Q: The target is an odorant-binding protein from Agrilus: MNATILFLVVLYLFSTNADPGKSNTIEVREWENNLIKDELSCINSTGVSLNVIERTKVTLELPEDDPKYKEYLKCFYTKRGYQNDSGEVLYDNIKIMIHQFTNATEATRIIDLCKETKGTTPEENAFVAQKCLLNLFHPKTEEEEKTQE

The starting minibinder is: MSSMSAEELIRTLRKLLAFLRRTGRGAEEEIRRIEEMIRELEEMEEEDEEILEEAERQIAITLIMYVLG

Here is the predicted structure of the unmutated complex.
Amino acid sequence: MNATILFLVVLYLFSTNADPGKSNTIEVREWENNLIKDELSCINSTGVSLNVIERTKVTLELPEDDPKYKEYLKCFYTKRGYQNDSGEVLYDNIKIMIHQFTNATEATRIIDLCKETKGTTPEENAFVAQKCLLNLFHPKTEEEEKTQE
Amino acid sequence: MSSMSAEELIRTLRKLLAFLRRTGRGAEEEIRRIEEMIRELEEMEEEDEEILEEAERQIAITLIMYVLG
Repeated sequence: MNATILFLVVLYLFSTNADPGKSNTIEVREWENNLIKDELSCINSTGVSLNVIERTKVTLELPEDDPKYKEYLKCFYTKRGYQNDSGEVLYDNIKIMIHQFTNATEATRIIDLCKETKGTTPEENAFVAQKCLLNLFHPKTEEEEKTQE
Repeated sequence: MSSMSAEELIRTLRKLLAFLRRTGRGAEEEIRRIEEMIRELEEMEEEDEEILEEAERQIAITLIMYVLG
């Protein structure tokens, strides 16, 4: 079964259910419940530091020099249906997920700008996708990054 | 994203809050930040573009780092 088709079926079922807080179908609950399992599975299989993941979420400073973080991200995006087995980031699936929470046309248009950012490996593809998406909504200048603290 | 109304932003933040609570993904601090953002939007007497843009940034961070990532 193509992971993209499974992802679309799950999100379709998610979108046809009741508004927030009323997601009661077994399939939607299982997809959501699998989120933590998929995260832990990818942490375990890649050996990425849990501290690196938590710090990244708090600081929004993506760890450019951590190959295990990039392996983790590729593992997680693949399991969640945001990346296919050939390493291609599926930006249409990312848009569909975002649309579960917001109908903002501007956000989905801006995501198309990231389609041209690609790395040289599946792991780099995942990392540059996260970096591009984050920069669209929380941009930092190179000077800001180099400024201490 | 500055094109979203305060009402649309509140609806989106509430959906994200429910997701974080339902899945256990959100740390207490992230949940509190979203609750505070909703309160600020509800208490605006007139539209404040900086508050609207802050809410849009919070939504994006939550989507990218907690929902997707």

A: Every structure and binding outcome discussed here comes from computational prediction, not measurement.

Q: Compared with the starting design, does the T12→S version have improved predicted binding?

A: Yes, it improves, and S12 is carried forward. In the binder's first helix, both threonine and serine hydrogen-bond to the backbone of target F101. Serine also hydrogen-bonds to target T102 and rests against it, perhaps because losing the methyl group lets the hydroxyl fit more closely.

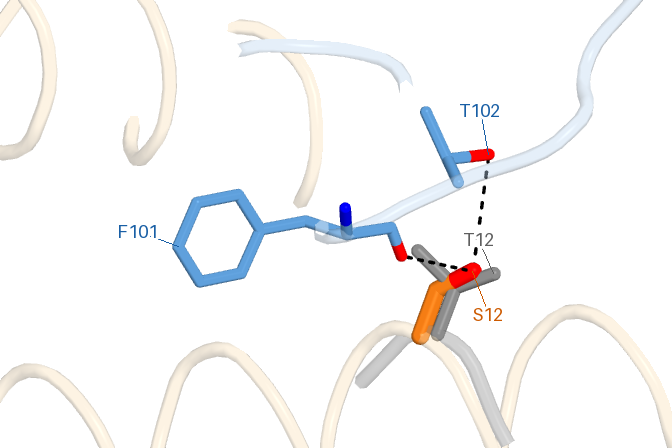
T12→S, with the old side chain gray, the new one orange, and target F101 and T102 blue. In every panel, a dashed line is a polar contact in that particular model; the discussion ignores those that don't recur across predictions.

Q: Tell me plainly whether A60→M helps or harms binding.

A: It helps in the prediction, and M60 joins the best design so far. Alanine, in the third helix, touches only target F137, while methionine also reaches target I98 and A107. The long, flexible side chain probably fills hydrophobic space that alanine leaves empty.

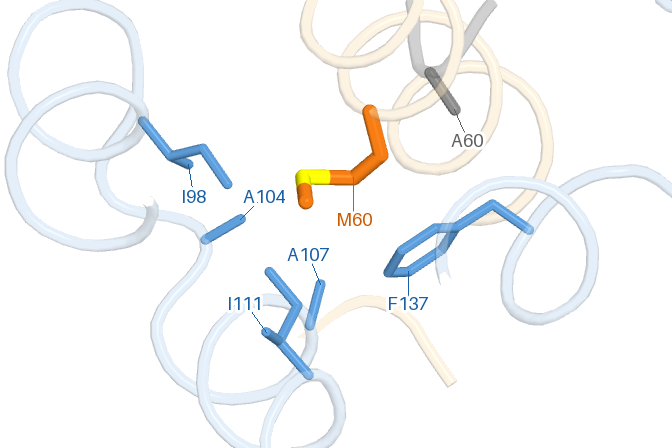
A60→M among target I98, A107 and F137.

Q: Is binding preserved, improved or reduced following R11→S?

A: Predicted binding is preserved, and the replacement is not kept. Neither side chain at this first-helix position makes lasting contact with the target, which may be why removing the charge matters little.

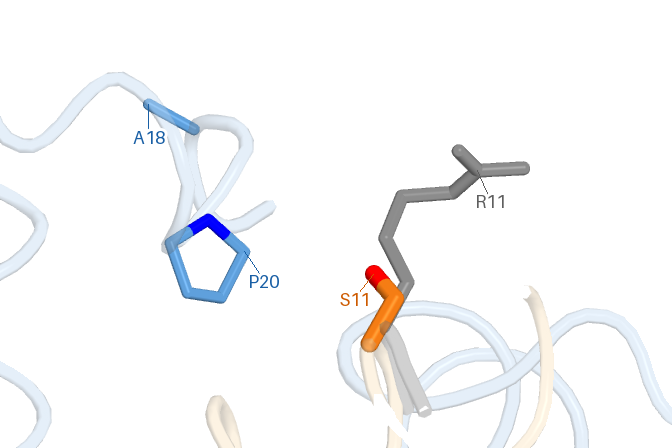
R11→S with target A18 and P20.

Q: Does M65→D bring about stronger binding than the best design so far?

A: No, predicted binding weakens greatly, so M65 stays. From the third helix, methionine lies against target T56, K57, Q130 and L134. Aspartate holds none of these contacts, the binder shifts, and its F19, M60 and I61 each lose a contact. A short, charged group seems a poor substitute for long nonpolar packing, even with a target lysine nearby.

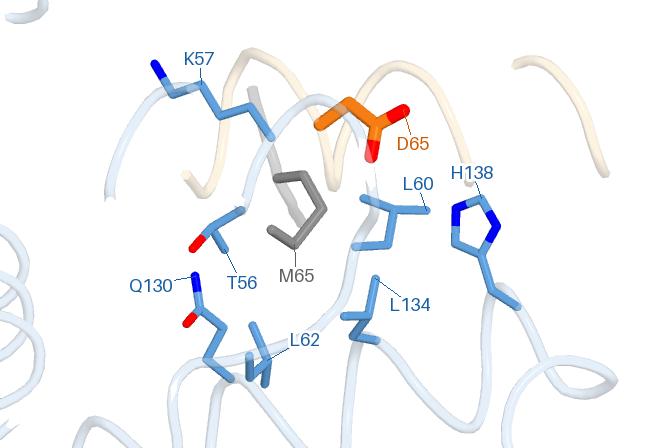
M65→D with target T56, K57, Q130 and L134.

Q: Does M60→I leave the binder binding better or worse?

A: Worse, as modelled, so methionine remains. Isoleucine retains target A107 and F137 but misses I98, and binder I61 loses target L134 and H138. Since alanine also falls short of target I98, reach seems to matter here as well as hydrophobicity.

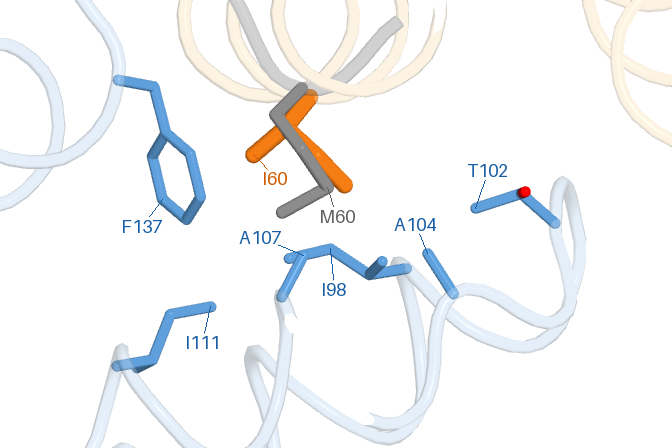
M60→I beside target I98, A107 and F137.

Q: In which direction does F19→I push binding?

A: Nowhere; predicted binding stays put, and F19 is retained. This first-helix ring touches target W31, L35 and F101. Isoleucine gives up L35, while binder K15 gains a hydrogen bond to the backbone of target Q100. The gains and losses may balance.

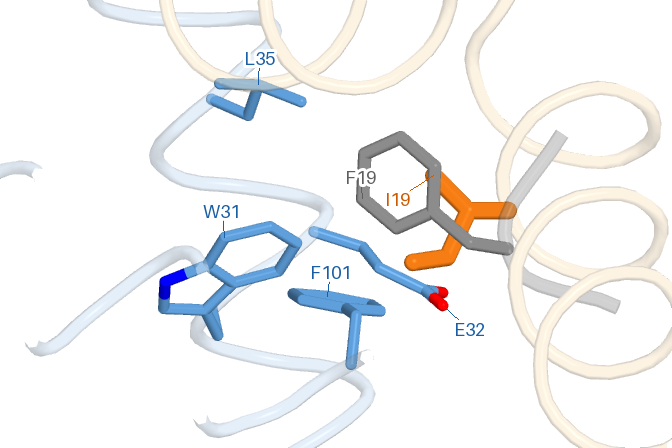
F19→I with target W31, L35 and F101.

Q: Against the best design so far, does the L68→F version have improved binding?

A: No, computed binding is on a par, and L68 stays. At the end of the third helix, leucine already meets target Y82, I94 and M97. Phenylalanine adds target I98, so this hydrophobic site appears to accept a ring without rewarding it.

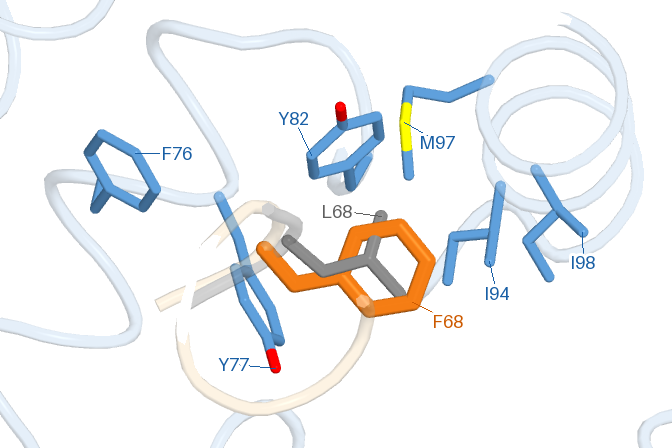
L68→F among target Y82, I94, M97 and I98.

Q: Does S12→Y help or harm binding?

A: It harms predicted binding and is dropped. Tyrosine leans on target F101 and T102 and hydrogen-bonds to N103, but forfeits serine's hydrogen bonds to the F101 backbone and T102. The bulky ring probably carries its hydroxyl too far out to make them.

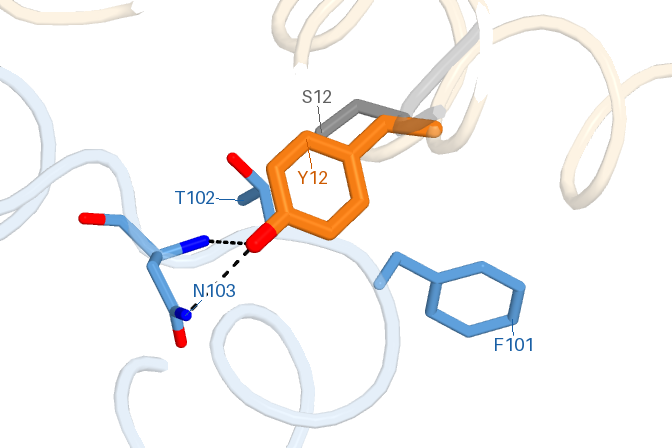
S12→Y beside target F101, T102 and N103.

Q: Following E30→R, is binding preserved, improved or reduced?

A: Improved, the prediction says, and R30 is carried forward. Glutamate in the second helix has no stable target contact, and arginine only grazes target L60. However, binder R25 moves from target L35 to L50 and E54, and no longer sits near the like charge of target K57. The benefit may therefore be indirect.

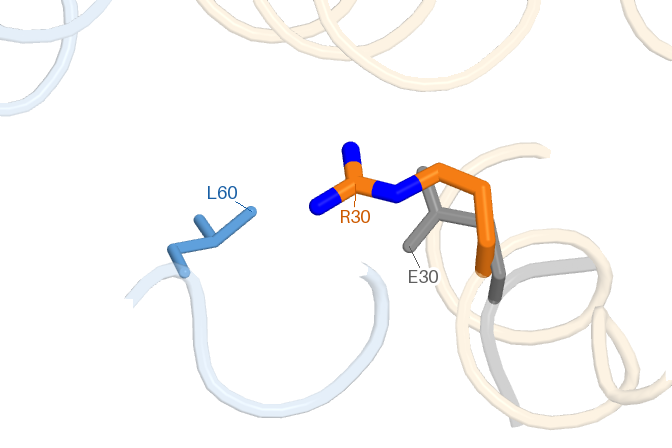
E30→R with target L60.

Q: Does L63→F bring about stronger binding?

A: No; expected binding matches the best design so far, which keeps L63. Both side chains contact target I98 and F101 from the third helix. The ring adds target M97 while binder L68 loses it, which may amount to an even trade.

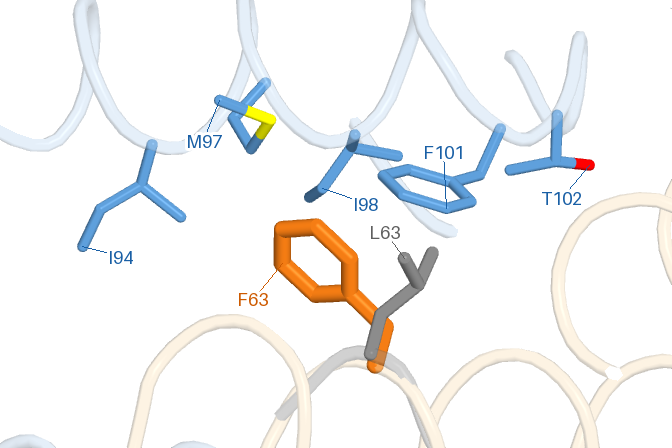
L63→F with target M97, I98 and F101.

Q: Tell me whether E8→R leaves binding better or worse.

A: Worse in the prediction, so E8 stays. This first-helix glutamate only brushes target N103, whereas arginine settles against T102 and N103. Meanwhile binder M4 loses target N103 and A104, and binder S12 loses its hydrogen bond to T102. Arginine may be crowding its neighbours off this target loop.

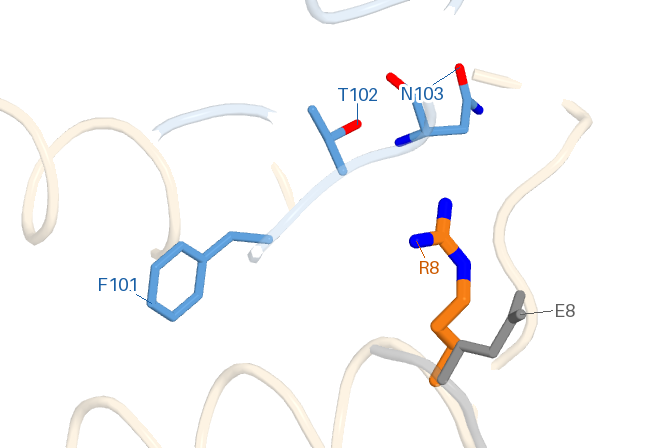
E8→R near target F101, T102 and N103.

Q: Which way does E56→D push binding?

A: Neither way, as computed, and E56 remains. From the third helix, glutamate rests on target A104 and A107, while the shorter aspartate scarcely reaches A104. The hydrogen bond from binder S12 to target T102 goes here too, so that loss alone is unlikely to explain the previous step.

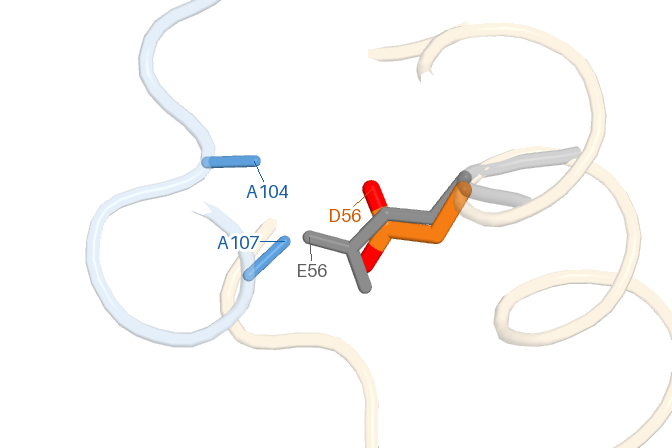
E56→D with target A104 and A107.

Q: Does the S3→I version bind better than the best design so far?

A: No, predicted binding is level, and S3 stays. In the binder's opening loop, serine skims target N103 through E106, and isoleucine skims only E106. The position seems too loosely engaged for a hydrophobic side chain to pay off.

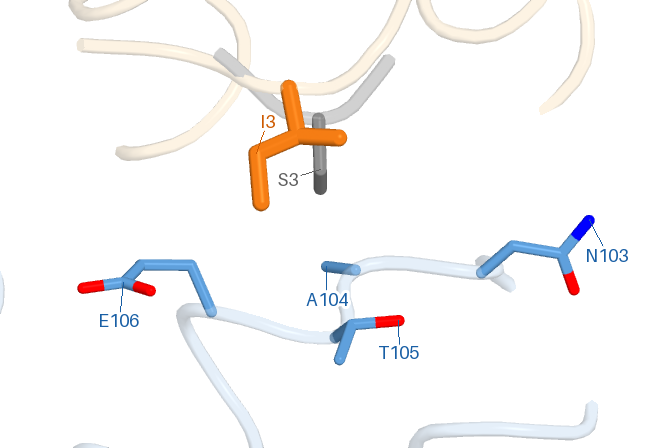
S3→I near target N103, A104, T105 and E106.

Q: Plainly, does V67→I help or harm?

A: Neither, really, in predicted binding, so V67 is kept. Both residues sit against target M97 and F101 from the third helix, and the extra carbon finds no new partner.

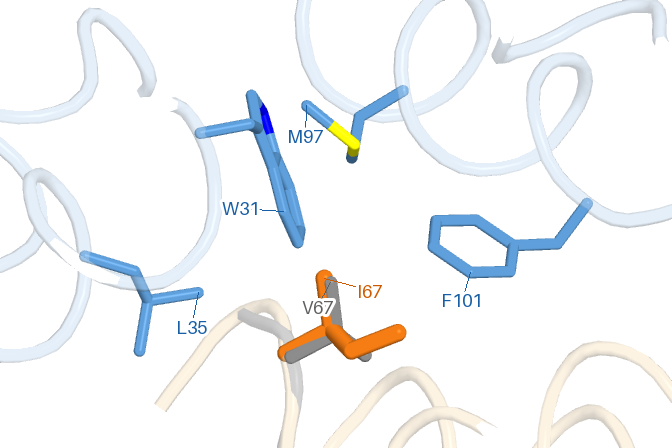
V67→I with target W31, L35, M97 and F101.

Q: Is binding preserved, improved or reduced after E56→N?

A: Preserved, as modelled, and E56 again stays. Like aspartate, asparagine loses target A107 and only just meets A104. Together, these steps suggest that neither glutamate's length nor its charge is essential.

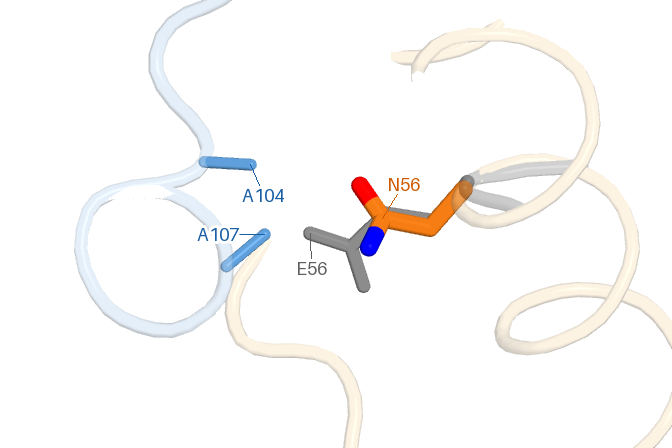
E56→N beside target A104 and A107.

Q: Does stronger binding result from I64→V?

A: No; computed binding matches the best design so far, so I64 remains. In the third helix, isoleucine contacts target L133 and F137, and valine contacts L133 and L134. One hydrophobic partner apparently stands in for another.

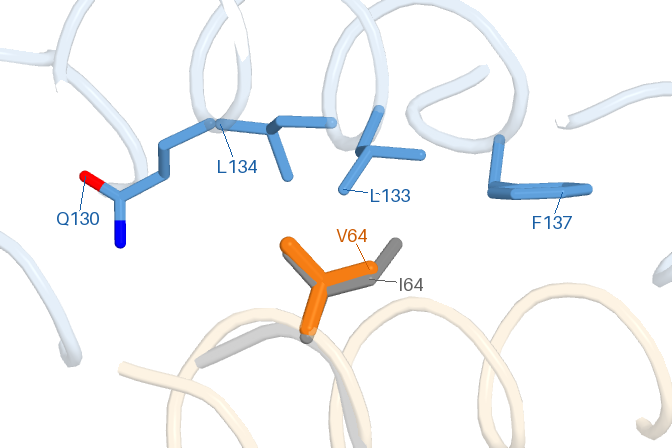
I64→V among target L133, L134 and F137.

Q: Is binding better or worse with R57→K?

A: Neither; predicted binding looks about equal, and the binder keeps R57. This third-helix arginine lies against target F137, which lysine touches only lightly. That contact seems to contribute little.

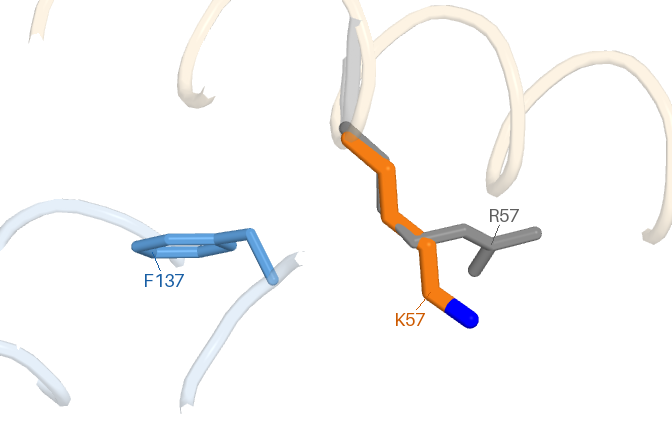
R57→K with target F137.

Q: In which direction does F19→I push binding now that the binder carries R30?

A: The prediction again stays put, and F19 is retained. Here phenylalanine meets target W31, E32 and L35, while isoleucine meets W31 and F101. Both keep a nonpolar surface against W31, which may be enough.

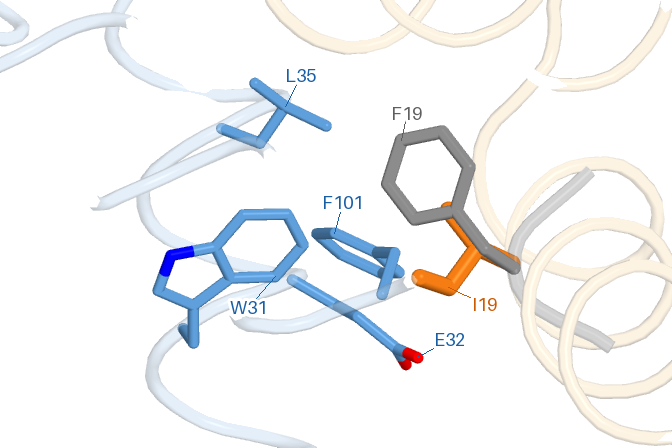
F19→I beside target W31, E32, L35 and F101.

Q: Compared with the best design so far, does V67→Y improve binding?

A: No, modelled binding is on a par, so V67 stays. Tyrosine keeps target M97 and F101 and adds W31 and L35. Elsewhere, binder S3 gains hydrogen bonds, S12 loses one and M4 changes partners. The contacts do not clearly explain why the wider reach brings no gain.

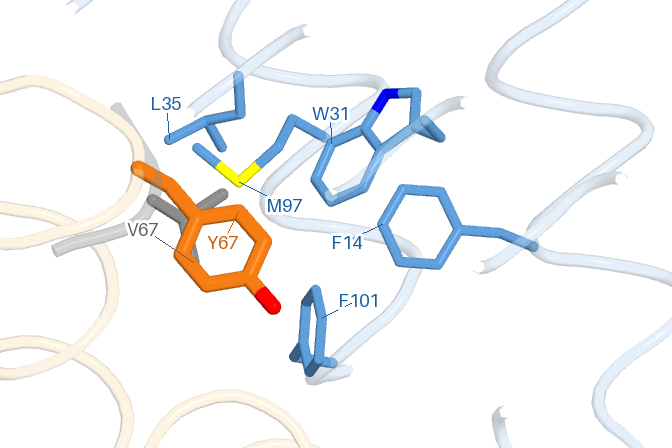
V67→Y among target W31, L35, M97 and F101.

Q: Which design is best overall?

A: The one carrying T12→S + A60→M + E30→R. It is predicted to bind far better than the start, with a confidently modelled interface.

Its sequence is: MSSMSAEELIRSLRKLLAFLRRTGRGAEERIRRIEEMIRELEEMEEEDEEILEEAERQIMITLIMYVLG

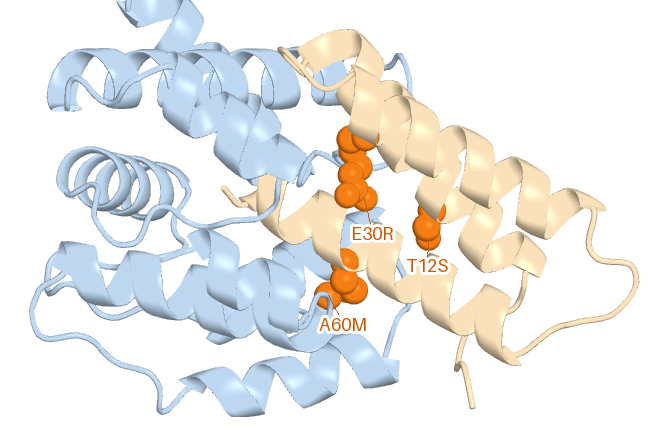
The whole final complex, with the target pale blue, the binder pale orange, and the side chains from T12→S + A60→M + E30→R as orange spheres.

Q: What does this target want from a binder?

A: The predictions favor a hydrophobic face on the third helix, where binder M60, I61, L63, I64, M65, V67 and L68 cover target residues including M97, I98, F101, L133, L134 and F137. Long, flexible methionine is the best of the residues tried at binder positions 60 and 65. Positions 63, 64, 67 and 68, along with 19 in the first helix, accept the other nonpolar or aromatic side chains tried, without gain.

Around that face, the predictions favor a small hydroxyl side chain at binder position 12, hydrogen-bonding to target F101 and T102, and arginine over glutamate at 30. Binder R22 and R25 form salt bridges with target E32 and E54, though no step tests their worth.

The replacements to avoid are aspartate at 65 above all, then shorter side chains at 60, tyrosine at 12 and arginine at 8. A side chain that touches more of the target does not necessarily improve predicted binding, so it is worth checking what its neighbours lose.